Nanobody variants against a nucleotidyltransferase family protein

The target was a nucleotidyltransferase family protein from Alphaproteobacteria.

Target sequence: MTSPHLRYSGLPAPDQEAALIAIVQASPVLMRTFEAARALDLPDWWIVSGAIYNQVWNHLTGRPEMTGVKDIDLFYFDPDTSYEAEDAAIRRASACFAEVPPVEVRNQARVHLWYEQHFGQTYDPLTKTTDGIDNFVCQTHAVGMRLGPDGFEVYAPFGLEDIFAFRLTPNPVRDGRKTHMAKAARQSAVWPELEIVAWPD

Starting nanobody, numbered sequentially rather than by an antibody scheme: QVQLQESGGGLVQPGGSLRLSCAASGFTFSLQNMSWVRQAPGEGREWVSTISPNGGDKYYADSVKGRFTIARDNVKNTLYLLMDSLKSDDTAVYYCARDIGSEYGFEYWGQGTQVTVSS

Folding the sequences together gives this model.
Amino acid sequence: MTSPHLRYSGLPAPDQEAALIAIVQASPVLMRTFEAARALDLPDWWIVSGAIYNQVWNHLTGRPEMTGVKDIDLFYFDPDTSYEAEDAAIRRASACFAEVPPVEVRNQARVHLWYEQHFGQTYDPLTKTTDGIDNFVCQTHAVGMRLGPDGFEVYAPFGLEDIFAFRLTPNPVRDGRKTHMAKAARQSAVWPELEIVAWPD
Amino acid sequence: QVQLQESGGGLVQPGGSLRLSCAASGFTFSLQNMSWVRQAPGEGREWVSTISPNGGDKYYADSVKGRFTIARDNVKNTLYLLMDSLKSDDTAVYYCARDIGSEYGFEYWGQGTQVTVSS
Repeated sequence: MTSPHLRYSGLPAPDQEAALIAIVQASPVLMRTFEAARALDLPDWWIVSGAIYNQVWNHLTGRPEMTGVKDIDLFYFDPDTSYEAEDAAIRRASACFAEVPPVEVRNQARVHLWYEQHFGQTYDPLTKTTDGIDNFVCQTHAVGMRLGPDGFEVYAPFGLEDIFAFRLTPNPVRDGRKTHMAKAARQSAVWPELEIVAWPD
Repeated sequence: QVQLQESGGGLVQPGGSLRLSCAASGFTFSLQNMSWVRQAPGEGREWVSTISPNGGDKYYADSVKGRFTIARDNVKNTLYLLMDSLKSDDTAVYYCARDIGSEYGFEYWGQGTQVTVSS
């Protein structure tokens, strides 16, 4: 007998995408976020990572929405990498989001400028927002959504199965063992249903 | 240009107290999550505490919880760390950092301020 929270695991990819969109549409908080982000219209913007898969896990396990969500990541790409340009984007955004968790606005064109300082590893300059998603430490976390005139667009370079299977799968494209283990422990404390796939040797 | 300038470190005996300050300029301080990060000799950098833009949410590493208090003054663009009940393990250079997201970490621009706890 399949556990109720795994009811979308193993479905064809188009069915999983439709389920993801339906779960997001059922969240008033996420819908306010996406509508405000669309109106803000930062270049190449995407809502990424935790805001999406946390809501899937909360919905499928019957937890309150936004359980485990500290903030919502709004990524965009503007080749003007100055602090002043990013600060201006952050100020514009601060007026747009009401009654949602704090929205973190970050220009993905700047990632290579600070990544080495934090992780001690080089990072090639990105050319668009979705390039950065490919590099997330966990394949399960590598998901982005945006809202356009024709509805939602989903970017999931590793598919959606790990999200719906409650499985944290490492992405060893970069040395991320410590980050993966730390995040996996924190997430398993919120959702004990999660299965942690070990970092490969 | 972004600048973070830490101060208030020093030599203190175990059980003592210090107040660290960080003057911020070059960005809209009141809209940023801000953090304290420390680095002990020969070790990697360790997250200490984070405060939300309006000061309403405060987070602490387990190693300092109950002993350290983070605060901010958005009028003066200043971040604070009140450190009580200091232990030798708290000896480190303390850096003020702009928090750039839970997935990516922190940006540092200051030289830090040295805290030394010794008998």

All structures and binding effects described here were predicted by computation, and none was measured at the bench.

1. Y108H, in the nanobody's CDR3, was predicted to bind about as tightly as the starting design, which remained the incumbent. The tyrosine had rested against target Q117 and made a backbone hydrogen bond to it. Histidine made the same kinds of contact with neighboring H118, while binder E103 stopped packing against target K183. One set of contacts seems to have been traded for a comparable one.

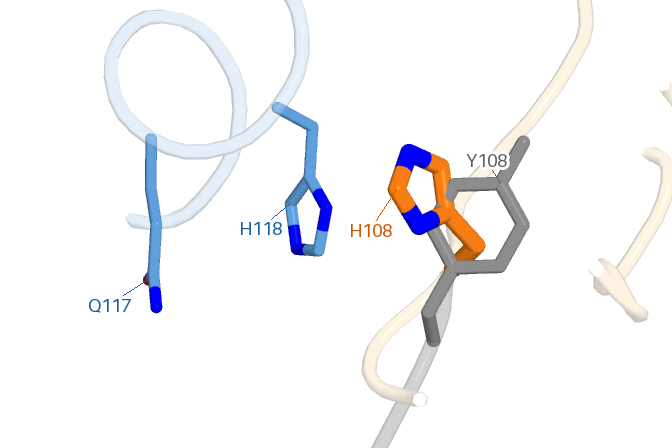
Y108H beside target Q117 and H118, with the old side chain in gray, the new one in orange and target residues in blue. These views use one predicted model apiece and draw its polar contacts as dashes; only those that persist from model to model count as bonds in the text.

2. T28F, in CDR1, gave a mutant predicted to bind far more weakly. The threonine had hydrogen bonded to D87 and R91 on a target helix, with a backbone bond to D87 and packing against R91 besides. The mutant could not be placed reliably, so its contacts are unknown, but a bulky ring with no hydroxyl plausibly suited this polar spot poorly.

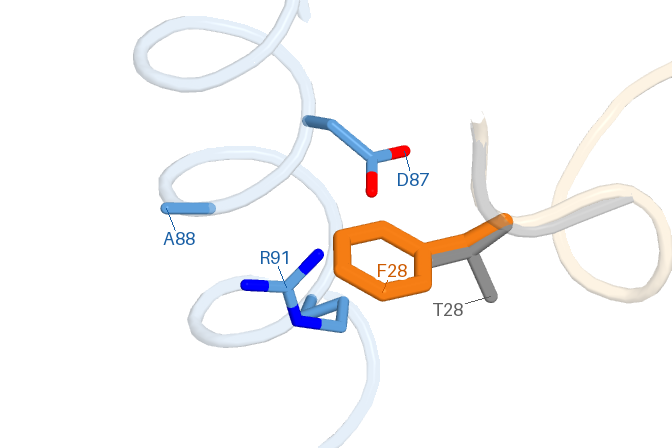
T28F laid onto the earlier design's pose, with target D87, A88 and R91.

3. With E107M in CDR3, the nanobody was predicted to bind more weakly. The glutamate had formed a salt bridge with target R110 and leaned on W114. Methionine has similar reach but no charge, so losing an acid near the target's arginine may have been the cost, although there was no dependable pose to check this against.

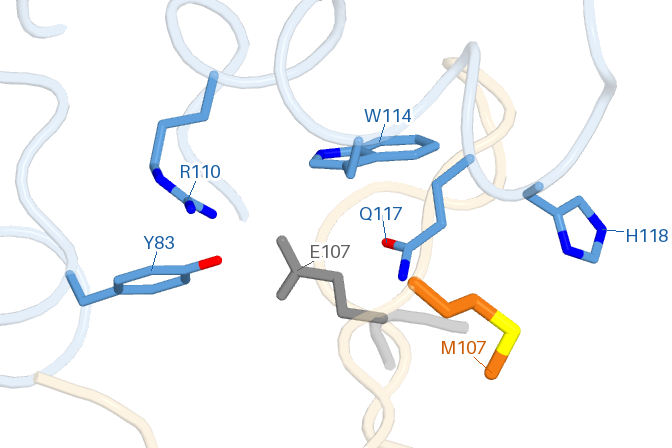
E107M superimposed on the earlier design's pose, among target Y83, R110, W114, Q117 and H118.

4. The CDR3 swap F106V left predicted binding essentially unchanged and was not kept. Phenylalanine had lain against target H118, whereas valine found no consistent partner. Binder E103 also moved its packing from target K183 to S49. The ring's contact with H118 apparently contributed little.

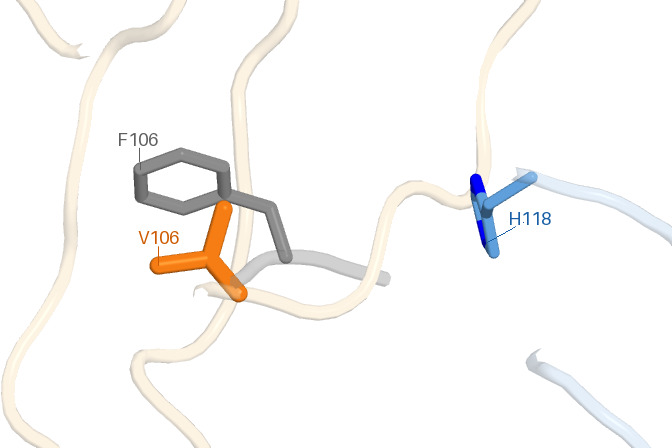
F106V shown with target H118.

5. E107D shortened the CDR3 acid by one carbon and was predicted to bind more tightly, making it the incumbent. Aspartate stayed against target W114, but lost the R110 salt bridge and sat near the like-charged E86. Binder Q1 gained packing on target Y83, and binder Y104 a backbone hydrogen bond to H118. Meanwhile, binder D99 lost its backbone bond to target R106, and binder E103 its packing on K183. These mixed changes do not readily explain the gain.

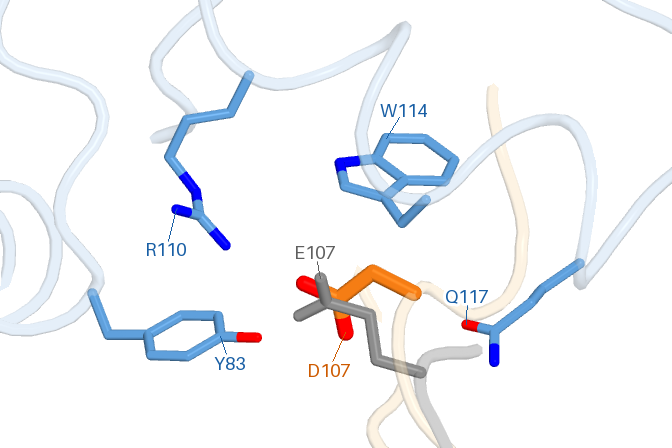
E107D with target Y83, R110, W114 and Q117.

6. L31N, a CDR1 swap on the E107D background, was predicted to bind much more weakly. Leucine had nestled against I90, R91 and S94 along the target helix, and no trustworthy pose emerged for the mutant. Asparagine is close in size but polar, which suggests that this patch needed a hydrophobic side chain to cover it.

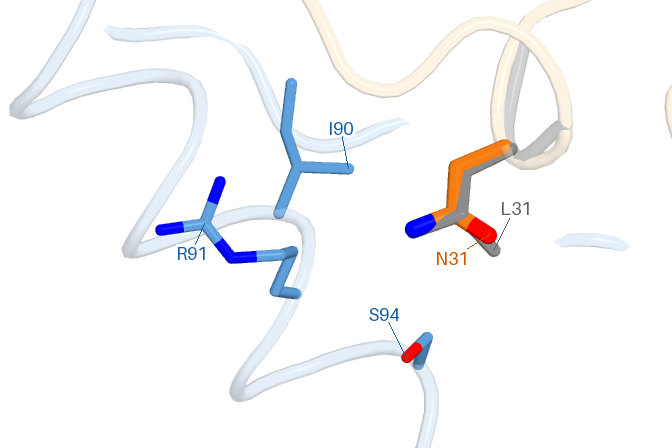
L31N laid onto the earlier design's pose, next to target I90, R91 and S94.

7. I100A trimmed a CDR3 side chain, and the mutant was predicted to bind more tightly, so the swap joined E107D in the incumbent. Isoleucine had touched target R106 and W114, while alanine touched only W114. Around it, binder D99 regained its backbone hydrogen bond to target R106, binder G101 gained one to target E104, and binder D107 formed a salt bridge with R106. The Q1 and Y104 contacts acquired in mutant 5 disappeared. Removing bulk may have let the loop settle more closely around R106.

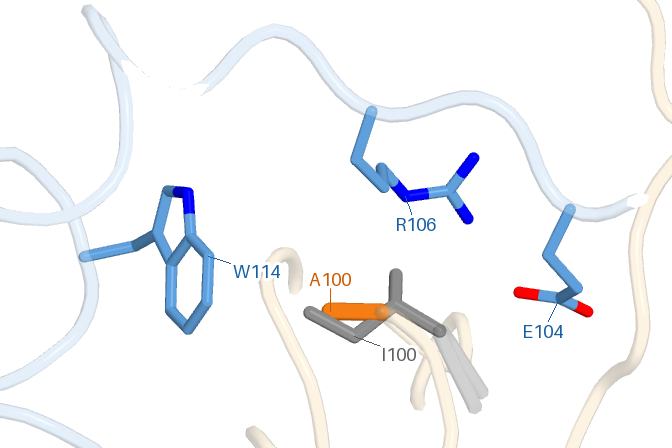
I100A with target E104, R106 and W114.

8. For Y108N in CDR3, the prediction was weaker binding. In this incumbent the tyrosine lay against target Y83. Asparagine preserved that contact and even added a hydrogen bond to Y83, so the contacts alone do not account for the loss. Since histidine had been tolerated earlier, an aromatic ring may be useful here, though the backgrounds differed.

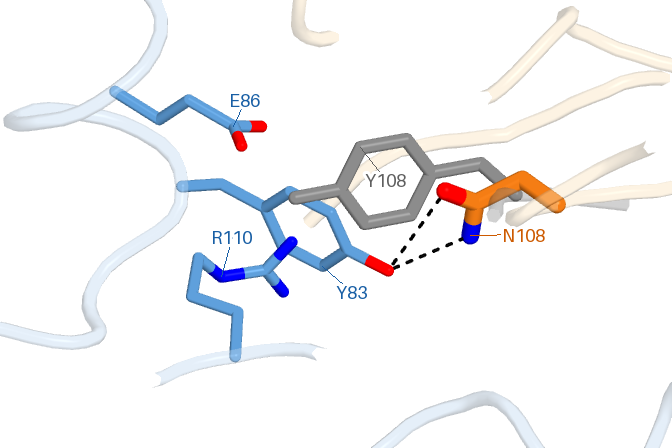
Y108N near target Y83, E86 and R110.

9. Q32Y, in CDR1, was predicted to bind far more weakly than the incumbent. Glutamine had hydrogen bonded to target R106, the arginine also engaged by CDR3. The mutant's position on the target was too uncertain to interpret, but a large, rigid ring could have crowded a site where a flexible amide fitted.

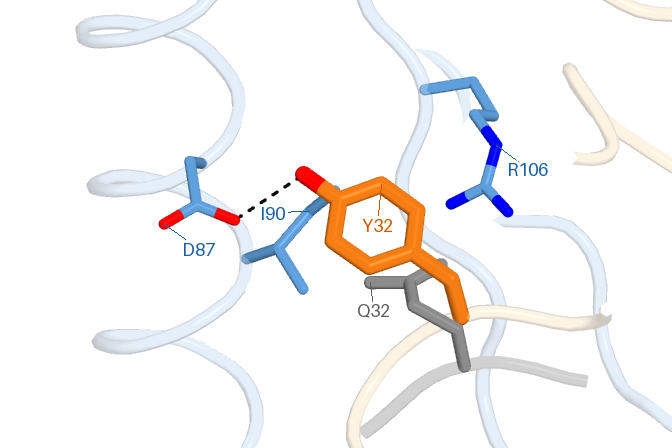
Q32Y with target D87, I90 and R106.

10. T28D put an acid into CDR1, and predicted binding weakened sharply. Aspartate still packed against target R91 and formed a salt bridge with it, but both the side-chain and backbone hydrogen bonds to target D87 were gone. New packing of binder N33 on target E104 and binder P53 on target P102 did not compensate. D87 is itself an acid, and probably needed a hydrogen bond donor opposite it.

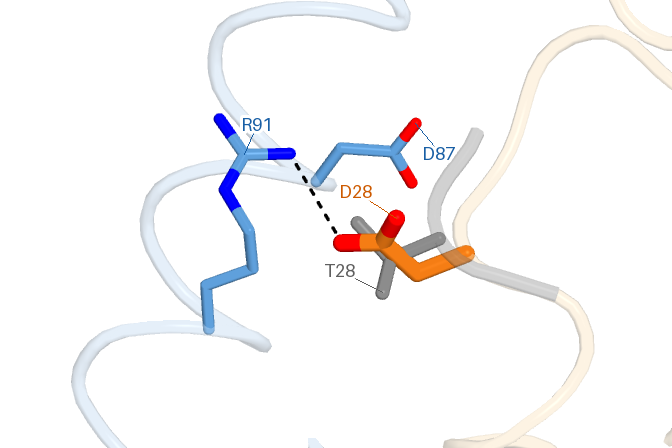
T28D beside target D87 and R91.

11. D99Y, in CDR3, was predicted to bind more tightly and was carried forward with I100A/E107D. Aspartate had offered only a backbone hydrogen bond to target R106. Tyrosine retained it, packed against target D71 and E104, and hydrogen bonded to D71. Replacing a negative charge with a neutral donor likely suited these two acids. Elsewhere, binder Q1 and Y108 gained packing on target Y83 and W114 respectively, while binder Y59, A100 and G101 each gave up a contact.

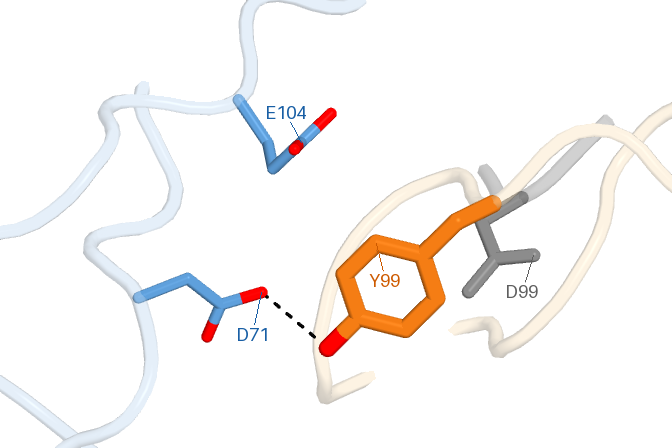
D99Y with target D71 and E104.

12. Y99K placed a positive charge at the same position and was predicted to bind more weakly than the new incumbent. Lysine formed a salt bridge with target D71 and kept both the E104 packing and the backbone bond to R106. However, it no longer packed on D71, and binder Y108 came away from target W114, despite some added packing elsewhere. Complementary charge seemed to be worth less here than the tyrosine's ring and hydroxyl.

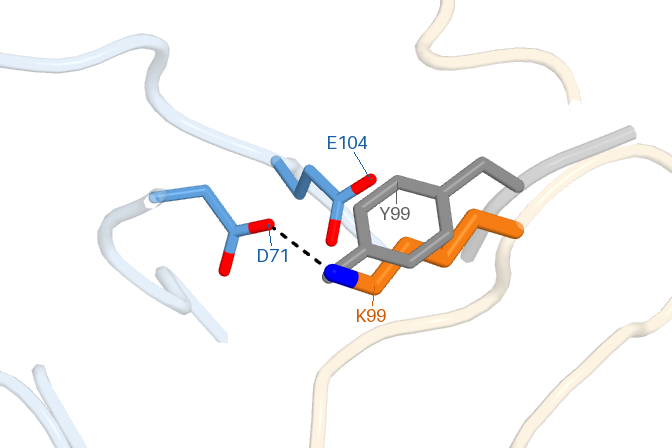
Y99K with target D71 and E104.

13. With T28V in CDR1, the mutant was predicted to bind far more weakly. Valine has nearly the shape of threonine, with a methyl in place of the hydroxyl. It kept the backbone bond to target D87 and the packing on R91, but lost the side-chain hydrogen bond to D87. That points to the hydroxyl as the important feature, although other contacts also changed, including the loss of binder L31's packing on target I90.

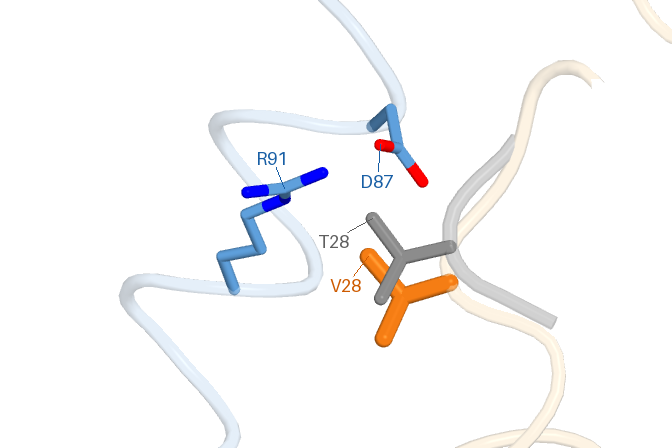
T28V beside target D87 and R91.

14. The CDR3 swap G101E led to weaker predicted binding. Glycine had only grazed target D71, D73 and E104. Glutamate instead paired with target R186 in a shifted pose, where binder E43 also bridged to target K178. The move cost binder Q32 its hydrogen bond to target R106 and binder T28 its packing on R91. An added acid may have been unwelcome beside three target acids, and the new salt bridges did not make up the difference.

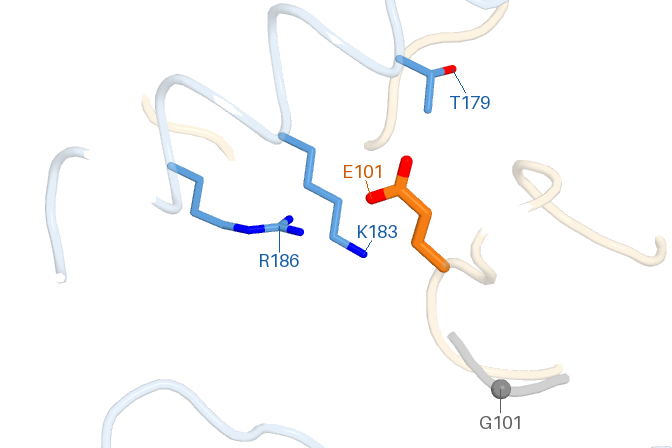
G101E with the old binder laid onto the new pose, showing target T179, K183 and R186.

15. Y99M, also in CDR3, was predicted to bind more weakly. Methionine held on to the backbone bond with target R106 but made none of the tyrosine's contacts with D71 or E104. Binder Y59, A100 and E103 picked up packing elsewhere without offsetting this. As with lysine, a long flexible chain appeared to be an inadequate substitute for a ring bearing a hydrogen bond donor.

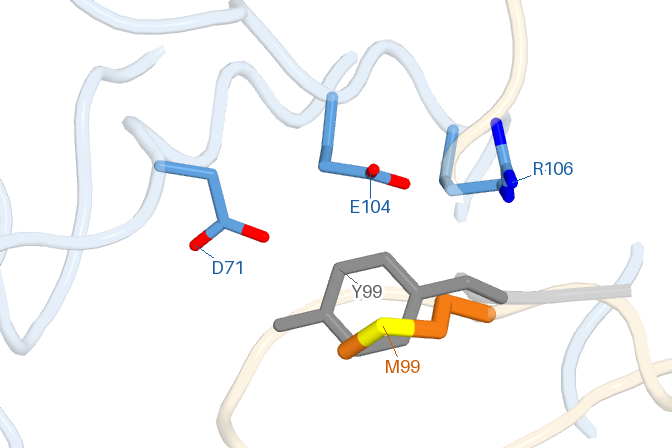
Y99M with target D71, E104 and R106.

16. T28Y gave CDR1 a larger hydroxyl-bearing residue, and the nanobody was predicted to bind much more weakly. Tyrosine lay against target D87 and R91 and kept the backbone bond to D87, yet it did not reproduce threonine's side-chain hydrogen bond. Presumably the hydroxyl had to sit close to the backbone to meet D87.

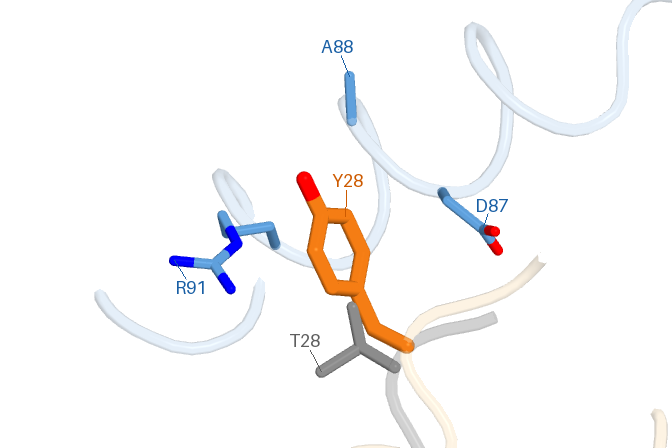
T28Y with target D87, A88 and R91.

17. Y104D, in CDR3, brought a large drop in predicted binding. The tyrosine had packed among target F75, V111 and W114 while hydrogen bonding to Q108. Aspartate made only glancing contact with target F119, T179, K183 and R186, and binder Y99 lost its hydrogen bond to target D71, among other changes. A short, charged side chain was probably unable to fill that largely hydrophobic site.

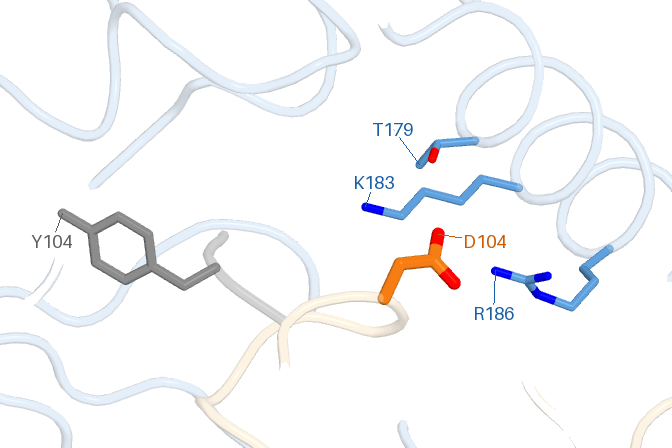
Y104D with the old binder superimposed on the new pose, showing target T179, K183 and R186.

18. D107E restored the starting residue at this CDR3 position and was predicted to bind far more weakly. Glutamate remained against target W114 and near the like-charged E86, but lacked aspartate's salt bridge to R106. Binder R98 also came close to target R110, another pairing of like charges. The penalty exceeded the gain in mutant 5, suggesting that the shorter acid mattered more once positions 99 and 100 had changed.

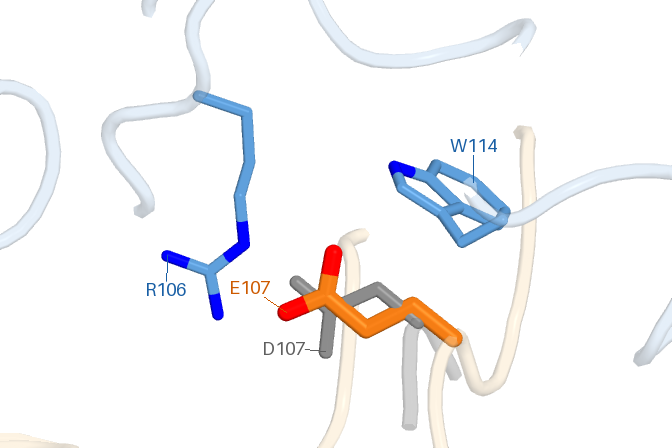
D107E with target R106 and W114.

The best design overall was mutant 11, carrying D99Y/I100A/E107D. It was predicted to bind far more tightly than the start, and its interface was modelled with confidence.

Final sequence: QVQLQESGGGLVQPGGSLRLSCAASGFTFSLQNMSWVRQAPGEGREWVSTISPNGGDKYYADSVKGRFTIARDNVKNTLYLLMDSLKSDDTAVYYCARYAGSEYGFDYWGQGTQVTVSS

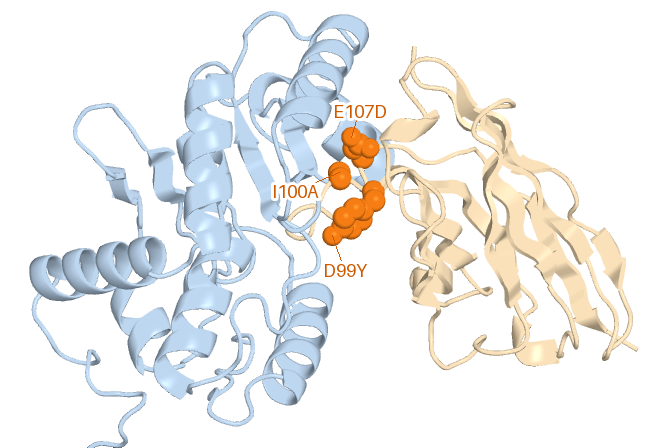
The whole final complex, with the target in pale blue, the binder in pale orange and the side chains that differ from the start as orange spheres.

For this target, the predictions favored a CDR1 closely matched to the helix bearing D87, I90, R91 and S94. That meant threonine at binder position 28 to hydrogen bond with D87, leucine at 31 to cover the helix surface, and glutamine at 32 to reach target R106 on a nearby strand. Every swap tried at these positions was predicted to bind far more weakly, even the similarly shaped valine at 28.

In CDR3, they favored tyrosine at 99 against target D71 and E104, a small residue at 100, and glycine over glutamate at 101. They also favored tyrosine at 104 among target F75, V111 and W114, and aspartate at 107 to pair with target R106. Binder positions 106 and 108 looked more forgiving, accepting valine and histidine respectively in the starting design, although asparagine at 108 was later disfavored.

The changes to avoid, according to these predictions, were bulky rings at binder positions 28 and 32, small polar replacements for L31 or Y104, and a longer side chain at 107. Adding a charge just because an opposite one lay nearby was also a poor bet: T28D, Y99K and G101E each formed a new salt bridge, each gave up existing hydrogen bonds or packing, and each was predicted to bind more weakly.